Engineer: The target is a bacterial MobA-like NTP transferase domain-containing protein, with this sequence: MIKISAIILCAGISTRMGEDKTFLDFNGEKAINLILKKTSESKIVNIIAVAGRNKLKIKQATGLEKIATNEKNNLRSLSIKKGLSLMERGNGCLIWPVDYPLVNTETIKKIINNYDHDSIVCPSSNNKGGHPILVGSNLINSLKKINSNTPLRDWVGQQKKTVLKVQDDWINYEMNKPHEYLKAKRINESS

The starting nanobody, numbered sequentially along its chain, is: QVQLVETGGGLVQAGGSLRLSCAASGNISSIKTMGWFRQAPGKQRELVAAILSSGRPGYADSVKGRFTISRDNTKGSVYLQMNSLKPEDTAVYYCAASLLNVLKVGYSYWGRGTQVTVSS

Predicted complex (target, then binder):
Amino acid sequence: MIKISAIILCAGISTRMGEDKTFLDFNGEKAINLILKKTSESKIVNIIAVAGRNKLKIKQATGLEKIATNEKNNLRSLSIKKGLSLMERGNGCLIWPVDYPLVNTETIKKIINNYDHDSIVCPSSNNKGGHPILVGSNLINSLKKINSNTPLRDWVGQQKKTVLKVQDDWINYEMNKPHEYLKAKRINESS
Amino acid sequence: QVQLVETGGGLVQAGGSLRLSCAASGNISSIKTMGWFRQAPGKQRELVAAILSSGRPGYADSVKGRFTISRDNTKGSVYLQMNSLKPEDTAVYYCAASLLNVLKVGYSYWGRGTQVTVSS
């Protein structure tokens, strides 16, 4: 039986948005809760969030049991190492930045169906890579040892990858400014 | 799969108490969170209380101090002790279970519900 944990990255600074992306509303539901619901629908049962200053607010909004903290910097490498410290041994890791809460559940299921212990599954839409990515369990010890001051993509570039073509533009939708959020909200509500 | 059966609902006077029970059957070892939701007529279903397998509970603000949730992991049972009941607590109460370590969302299994009516 394949064991996969999700690590949701919530420690990012949302300066251009002016609001914490973790709690943006989509049809009455907060972004982090959309991700939690989609992981539930995808049969992922172990979930970890990595918070910054927003740890208490994440706990209040979700009641999530496992929350790691990264208040030092906004690099994903450090956040991932903090999340991995709470992950059960032998698990693969779905790394999901909270910035991408509208990724379709069917995309997540496709990513999981392509799970391989020795590689990373990277979704792609319109020849552009996106999120979340799924790291095979045999790569976790290497991931734990990465330099927390270097970009995650440097480590990812050194690994065996499965590029998974999907028809889901949400995997790489840049939501950094208020008008991009409002556009995403309108599209999501018309679906 | 998991099946949930609620018992303990009924009619009670304001200020009274009820104890709800929910028994899970099937693959109970996979359950990480159990909870109670309620739905009054014309309202959205809302979380009342939930409890992780570790025993850590969470409560809606409207019931804190009046309701107590507990669970028996061996039996796969969850209980809701409801004290100081008010007419506003009148609802159908649903047991729910989740495979996630999350109190507030991600519930995949639901009971059929049990009516609680609090008369003034």
């Amino acid at each position: 039986m394949i064991k996969i944990s999700a690590i949701i990255l919530c420690a990012g600074i949302s300066t251009r948005m002016g609001e914490d992306k973790t709690f943006l509303d989509f049809n009455g539901e907060k972004a982090i809760n959309l991700i939690l619901k989609k992981t539930s629908e995808s049969k992922i049962v172990n979930i970890i969030a990595v918070a910054g200053r927003n740890k208490l607010k994440i706990k209040q909004a979700t009641g999530l049991e496992k929350i790691a903290t990264n208040e030092k910097n906004n690099l994903r490498s450090l956040s991932i190492k903090k999340g991995l410290s709470l992950m059960e041994r032998g698990n693969g890791c779905l790394i999901w930045p909270v910035d991408y809460p509208l990724v379709n559940t069917e995309t997540i299921k496709k990513i999981i169906n392509n799970y391989d212990h020795d590689s990373i599954v990277c979704p792609s839409s319109n020849n552009k890579g996106g999120h979340p990515i799924l790291v095979g369990s045999n790569l976790i010890n290497s991931l734990k040892k990465i330099n927390s001051n270097t970009p995650l993509r440097d480590w990812v570039g050194q690994q065996k990858k499965t590029v998974l073509k999907v028809q889901d533009d949400w995997i790489n939708y840049e939501m950094n400014k208020p008008h991009e959020y409002l556009k995403a909200k309108r599209i999501n509500e018309s679906s | 799969q998991v099946q949930l059966v609620e018992t303990g609902g009924g009619l009670v006077q304001a200020g009274g108490s009820l104890r709800l029970s929910c028994a899970a059957s099937g693959n109970i070892s996979s359950i990480k969170t159990m909870g109670w939701f309620r739905q009054a007529p014309g309202k959205q279903r809302e979380l009342v209380a939930a409890i992780l397998s570790s025993g850590r509970p969470g409560y809606a603000d409207s019931v804190k101090g009046r309701f107590t949730i507990s669970r028996d992991n061996t039996k796969g049972s969850v209980y809701l002790q409801m004290n100081s009941l008010k007419p506003e607590d009148t609802a159908v109460y649903y047991c729910a279970a989740s495979l996630l370590n999350v109190l507030k969302v991600g519930y995949s299994y639901w009971g059929r519900g049990t009516q609680v009516t609090v008369s003034s």

Analyst: All structures here are predictions, and every effect on binding is computed from their interfaces rather than measured.

Engineer: What happens with serine 98 to lysine, in the binder's CDR3?

Analyst: The mutant scores far below the starting design, which remains the parent. Ser98 has no consistent target contact, and with lysine the complex cannot be modelled reliably. Contacts don't explain this, though a long, charged side chain might disturb the loop.

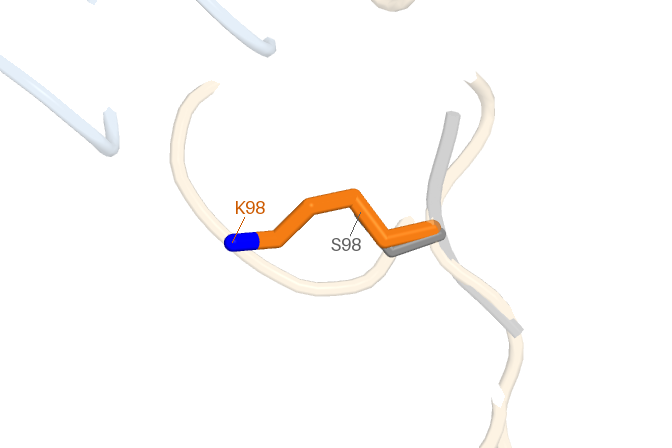
Serine 98 to lysine, overlaid on the parent's pose, with the old side chain gray and the new one orange; target residues, blue in close-ups, are too distant to appear. Here and below, any dashes link polar atoms that lie close in one sampled model; some don't hold up in repeat predictions, and the text doesn't count them.

Engineer: And leucine 99 to arginine with lysine 104 to glycine, both in CDR3?

Analyst: Predicted binding is much weaker, so neither is kept. Leu99 only grazes the target's Val45, while Lys104 hydrogen-bonds to the backbones of the target's Gln60 and Thr62 and rests against Thr62. The mutant's placement is uncertain, and this pair alone cannot show which replacement is responsible.

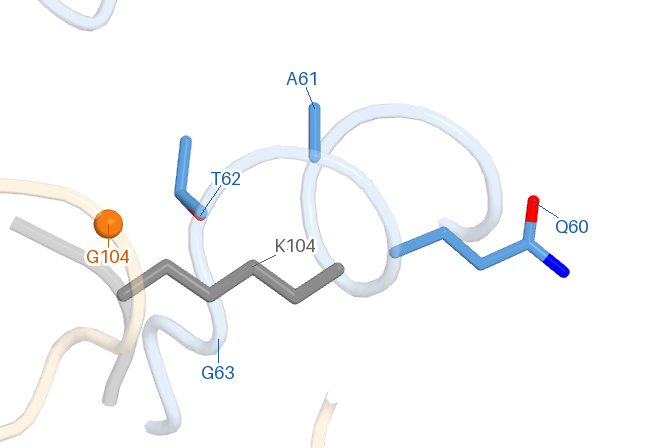
Lysine 104 to glycine, near the target's Gln60, Ala61, Thr62 and Gly63.

Engineer: What about leucine 99 to arginine alone?

Analyst: The predicted effect is positive, making this the new parent. Arginine, long and rich in hydrogen-bond donors, reaches the backbone of the target's Ser40 and Ser42, which leucine's side chain cannot bond to. That points to Gly104 as the trouble in the previous mutant.

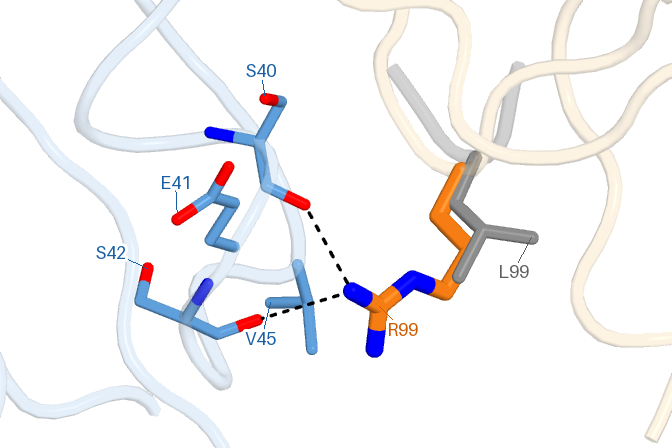
Leucine 99 to arginine, with the target's Ser40, Glu41, Ser42 and Val45.

Engineer: In CDR2, how does leucine 52 to phenylalanine fare?

Analyst: It scores above the parent and is carried forward. Both side chains lie against the target's Glu65, so there is no new partner. The flat ring may simply cover the glutamate's carbon chain better.

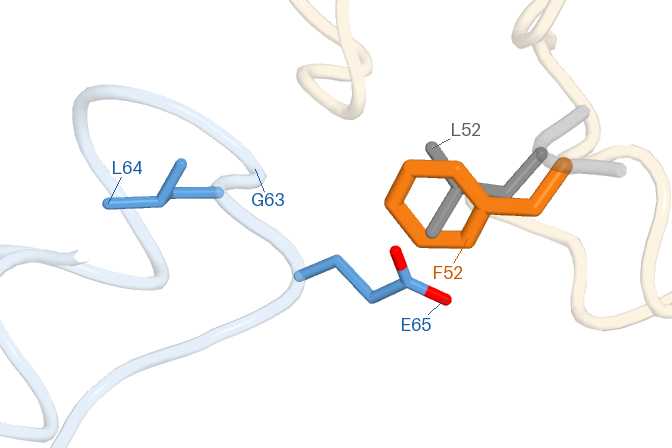
Leucine 52 to phenylalanine, beside the target's Gly63, Leu64 and Glu65.

Engineer: Back in CDR3, what does lysine 104 to valine do?

Analyst: The predicted effect is strongly negative, and lysine stays. Valine keeps the backbone pairing and packing with the target's Thr62 but loses the hydrogen bond to the Gln60 backbone. Like glycine, it lacks lysine's reach and amino group, which probably matter here.

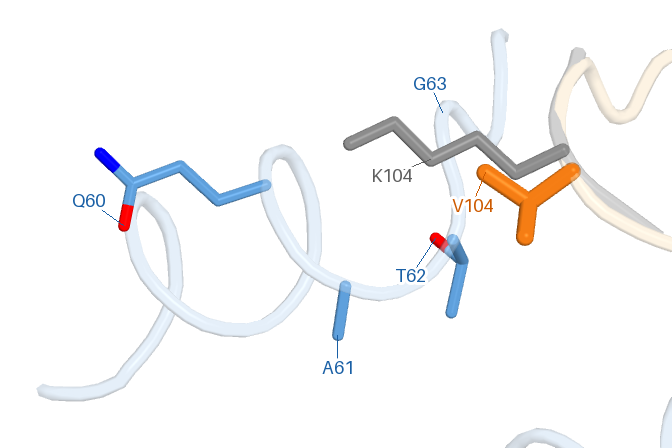
Lysine 104 to valine, with the target's Gln60, Ala61, Thr62 and Gly63.

Engineer: And serine 54 to threonine, in CDR2?

Analyst: The mutant scores about level with the parent and is not adopted. Either residue just brushes the target's Glu65, so the added methyl group seems to have little to do.

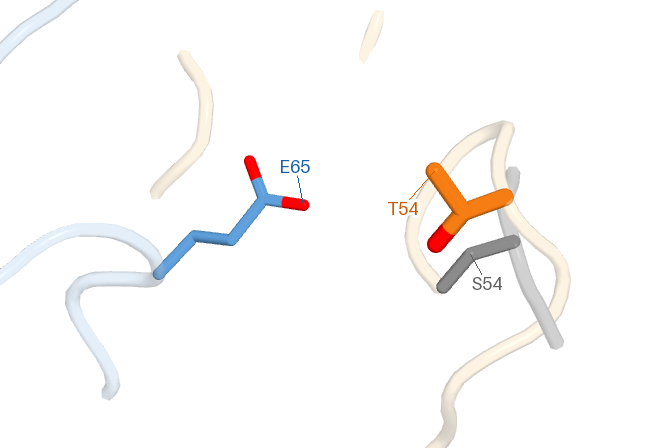
Serine 54 to threonine, near the target's Glu65.

Engineer: What about leucine 100 to tryptophan plus leucine 103 to valine, in CDR3?

Analyst: This scores far below the parent, and both are dropped. Leu100 nestles against the target's Ser40 and Ile47, while Leu103 lies against its Gly63, pairing backbone to backbone. The mutant has no dependable modelled position. Tryptophan may be too bulky, or branched valine may alter the loop; their effects can't be separated.

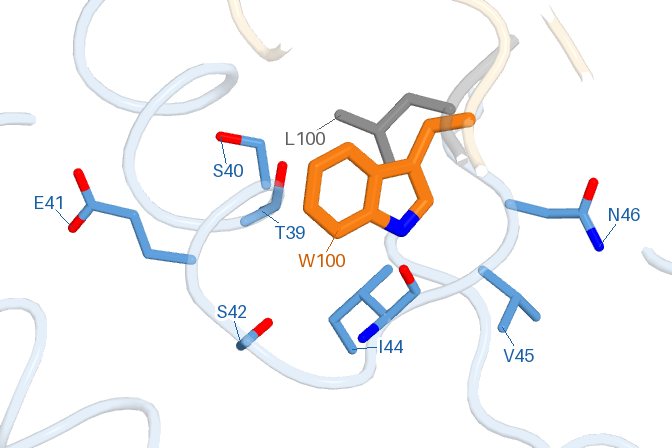
Leucine 100 to tryptophan, overlaid on the parent's pose near the target's Ser40, Ile44, Val45 and Asn46.

Engineer: In CDR2, what comes of serine 53 to aspartate with glycine 58 to leucine?

Analyst: Predicted binding is stronger, and the pair joins the parent. Position 53 has no steady target contact before or after, and Leu58 adds only a faint touch on the target's Gly63. Elsewhere, the binder's Lys32, in CDR1, trades a hydrogen bond to the target's Asn46 for a salt bridge with Glu65, and the binder's Leu100 gains packing against the target's Val45. The benefit looks indirect, and neither replacement can take sole credit.

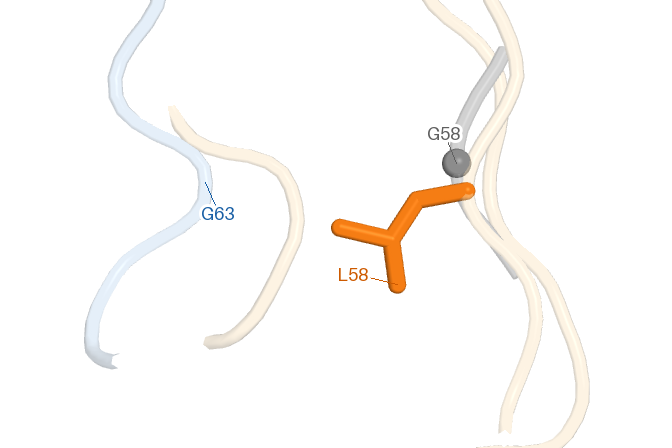
Glycine 58 to leucine, near the target's Gly63.

Engineer: Suppose we combine phenylalanine 52 to arginine with leucine 58 back to glycine?

Analyst: The predicted effect is large and negative, so the parent stands. Arginine might seem a natural partner for the target's Glu65, but the complex no longer settles into a trustworthy arrangement. Losing the ring against Glu65, the leucine near Gly63, or both could be responsible.

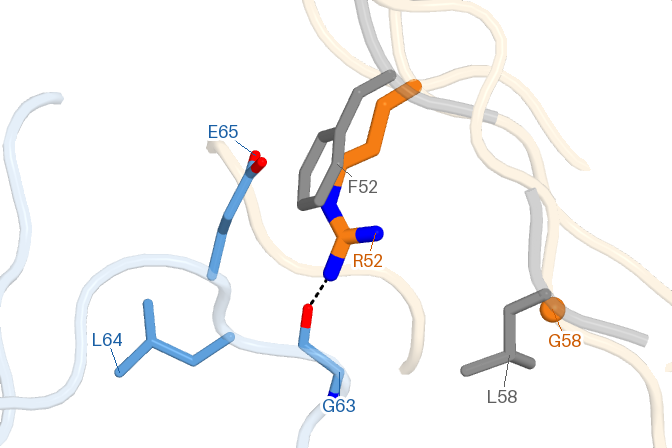
Phenylalanine 52 to arginine and leucine 58 to glycine, with the target's Gly63, Leu64 and Glu65.

Engineer: How about arginine 56 to glutamine in CDR2, with leucine 100 to alanine in CDR3?

Analyst: The mutant scores above the parent and replaces it. Arg56 skims the target's Glu65, whereas Gln56 skims its Lys59. Ala100 keeps the target's Val45 but gives up Ser40 and Ile47. The binder's Val102 and Lys104 also lose packing against the target's Leu64 and Gln60, respectively. These losses don't explain a gain. Removing positive charge near Lys59 or easing crowding at position 100 might.

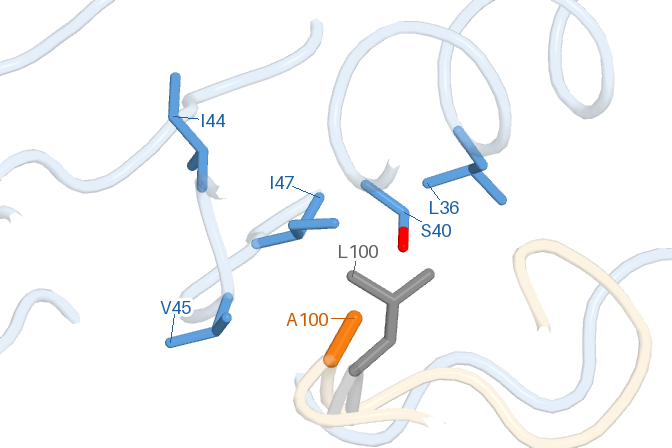
Leucine 100 to alanine, among the target's Leu36, Ser40, Ile44, Val45 and Ile47.

Engineer: What of phenylalanine 52 to lysine with asparagine 101 to tyrosine, in CDR2 and CDR3?

Analyst: Predicted binding is far weaker, and neither is retained. Lys52 forms a salt bridge with the target's Glu65, but the binder's Lys32 loses its own. Asn101 pairs with the backbones of the target's Val45 and Glu65 and hydrogen-bonds to that of Ile47; Tyr101 holds only Val45. New contacts elsewhere, including the binder's Gln56 bonding to Glu65, apparently don't compensate. Either replacement could be at fault.

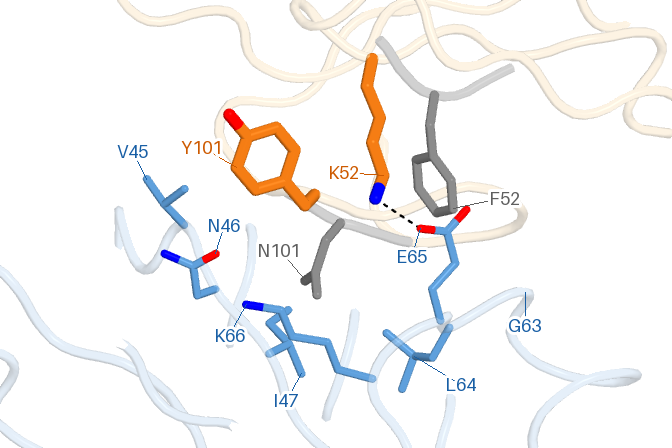
Asparagine 101 to tyrosine and phenylalanine 52 to lysine, with the target's Val45, Ile47 and Glu65.

Engineer: What if we reverse an earlier replacement, with arginine 99 to leucine?

Analyst: Predicted binding is essentially unchanged, and arginine stays. In this parent, Arg99 leans against the target's Met1 and Val45, without its earlier hydrogen bonds. Leucine retains Val45, which appears sufficient. A replacement's value can evidently depend on the rest of the design.

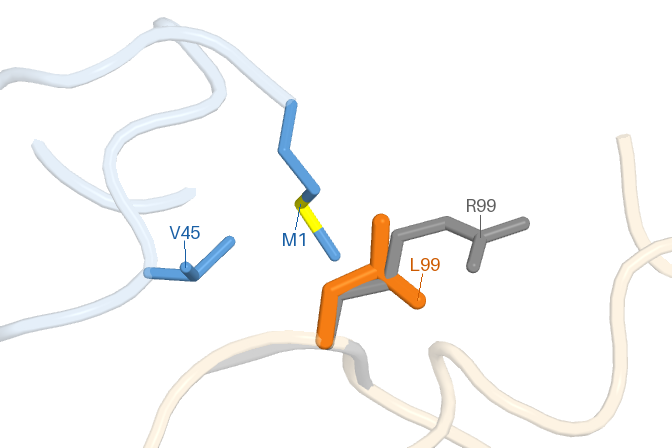
Arginine 99 to leucine, beside the target's Met1 and Val45.

Engineer: And valine 105 to phenylalanine, further along CDR3?

Analyst: That scores below the parent, so valine remains. Val105 fits against Asn33, Leu36 and Lys37 on a target helix. Phenylalanine loses Leu36, and the binder's neighbouring Gly106 loses its backbone hydrogen bond to the target's Ser40. The ring is probably too large to sit as closely.

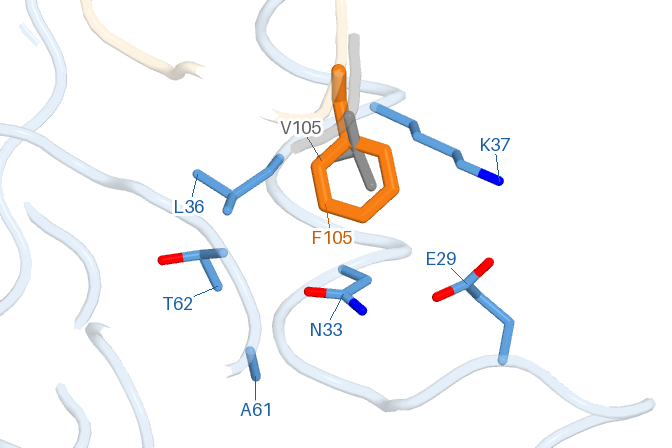
Valine 105 to phenylalanine, with the target's Asn33, Leu36 and Lys37.

Engineer: What does leucine 58 to alanine do in CDR2?

Analyst: Its predicted effect is sharply negative, and it is discarded. The light contact with the target's Gly63 disappears, along with more distant ones: the binder's Lys32 and Asn101 lose their salt bridge and backbone pairing with the target's Glu65, and its Arg99 leaves the target's Val45. Leucine's bulk may help position the loops, despite scarcely meeting the target.

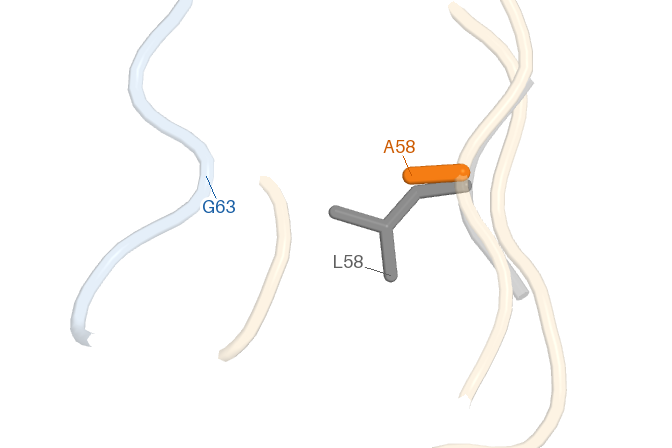
Leucine 58 to alanine, near the target's Gly63.

Engineer: How does asparagine 101 to serine compare, in CDR3?

Analyst: Predicted binding is weaker, so asparagine is kept. Serine preserves the backbone pairing with the target's Val45 and Glu65 and adds a hydrogen bond to the Val45 backbone, but loses both bonding and packing with Ile47. Tyrosine also misses Ile47, suggesting that asparagine's amide has the length and shape to reach that strand.

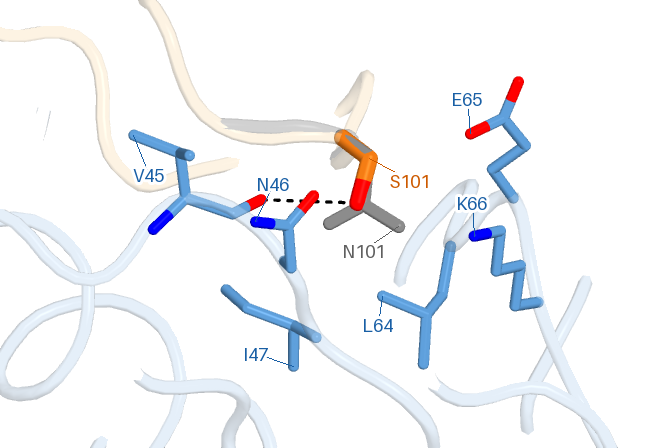
Asparagine 101 to serine, with the target's Val45, Asn46, Ile47 and Glu65.

Engineer: And leucine 58 to asparagine in CDR2, with glycine 106 to arginine in CDR3?

Analyst: The mutant scores far below the parent and is set aside. Neither new residue holds a target contact, so Leu58's touch on Gly63 and Gly106's bond to Ser40 are gone. The binder's Lys32 loses its salt bridge, its Asp53 sits near the like-charged target Glu65, and its Val105 leaves the target's Asn33 and Lys37. Both replacements may contribute.

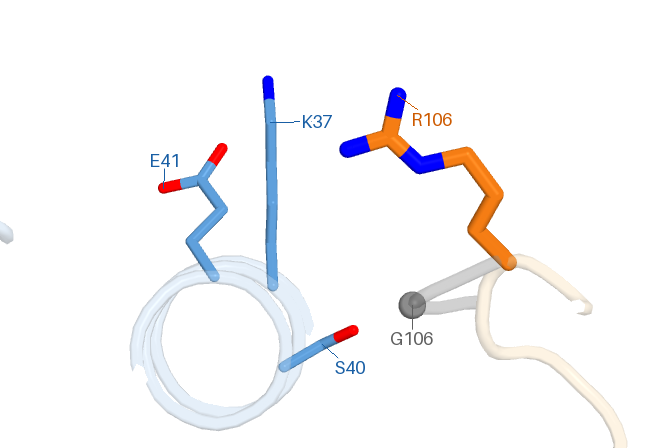
Glycine 106 to arginine, near the target's Lys37, Ser40 and Glu41.

Engineer: Which design comes out best overall?

Analyst: The current parent, which differs from the start by Phe52, Asp53, Gln56, Leu58, Arg99 and Ala100. It scores far above the starting design, and its interface is confidently predicted. Its sequence is: QVQLVETGGGLVQAGGSLRLSCAASGNISSIKTMGWFRQAPGKQRELVAAIFDSGQPLYADSVKGRFTISRDNTKGSVYLQMNSLKPEDTAVYYCAASRANVLKVGYSYWGRGTQVTVSS

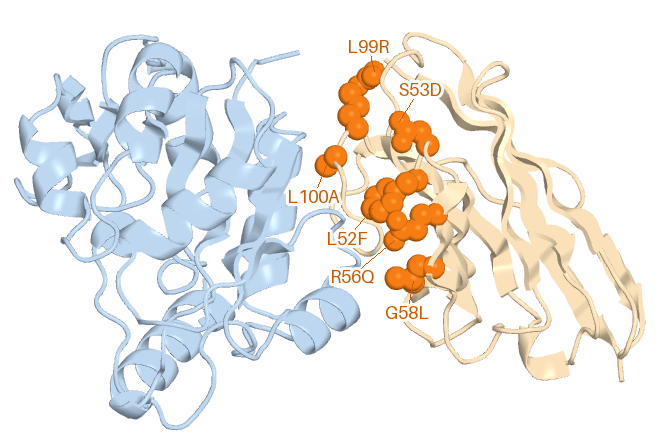
The final complex, with the target pale blue, the binder pale orange and side chains that differ from the start as orange spheres.

Engineer: So what does this target want from a binder?

Analyst: The predictions favor a CDR3 that bonds to exposed target backbone. That means asparagine at 101 for Val45, Ile47 and Glu65, Leu103 pairing with Gly63, and a long donor, lysine, at 104 for Gln60. Compact valines at 102 and 105 meet the helix around the target's Leu36, and Gly106 bonds to its Ser40. Alanine suffices at 100, and 99 accepts arginine or leucine.

Outside CDR3, they favor Lys32 and an aromatic ring at 52 against the target's Glu65, with leucine at 58 as a likely support. They argue against lysine at 98, shortening 58, 101 or 104, and a large ring at 105. Positive charge at 52, tryptophan at 100, valine at 103 and arginine at 106 also look unfavorable, though each appears only alongside another replacement.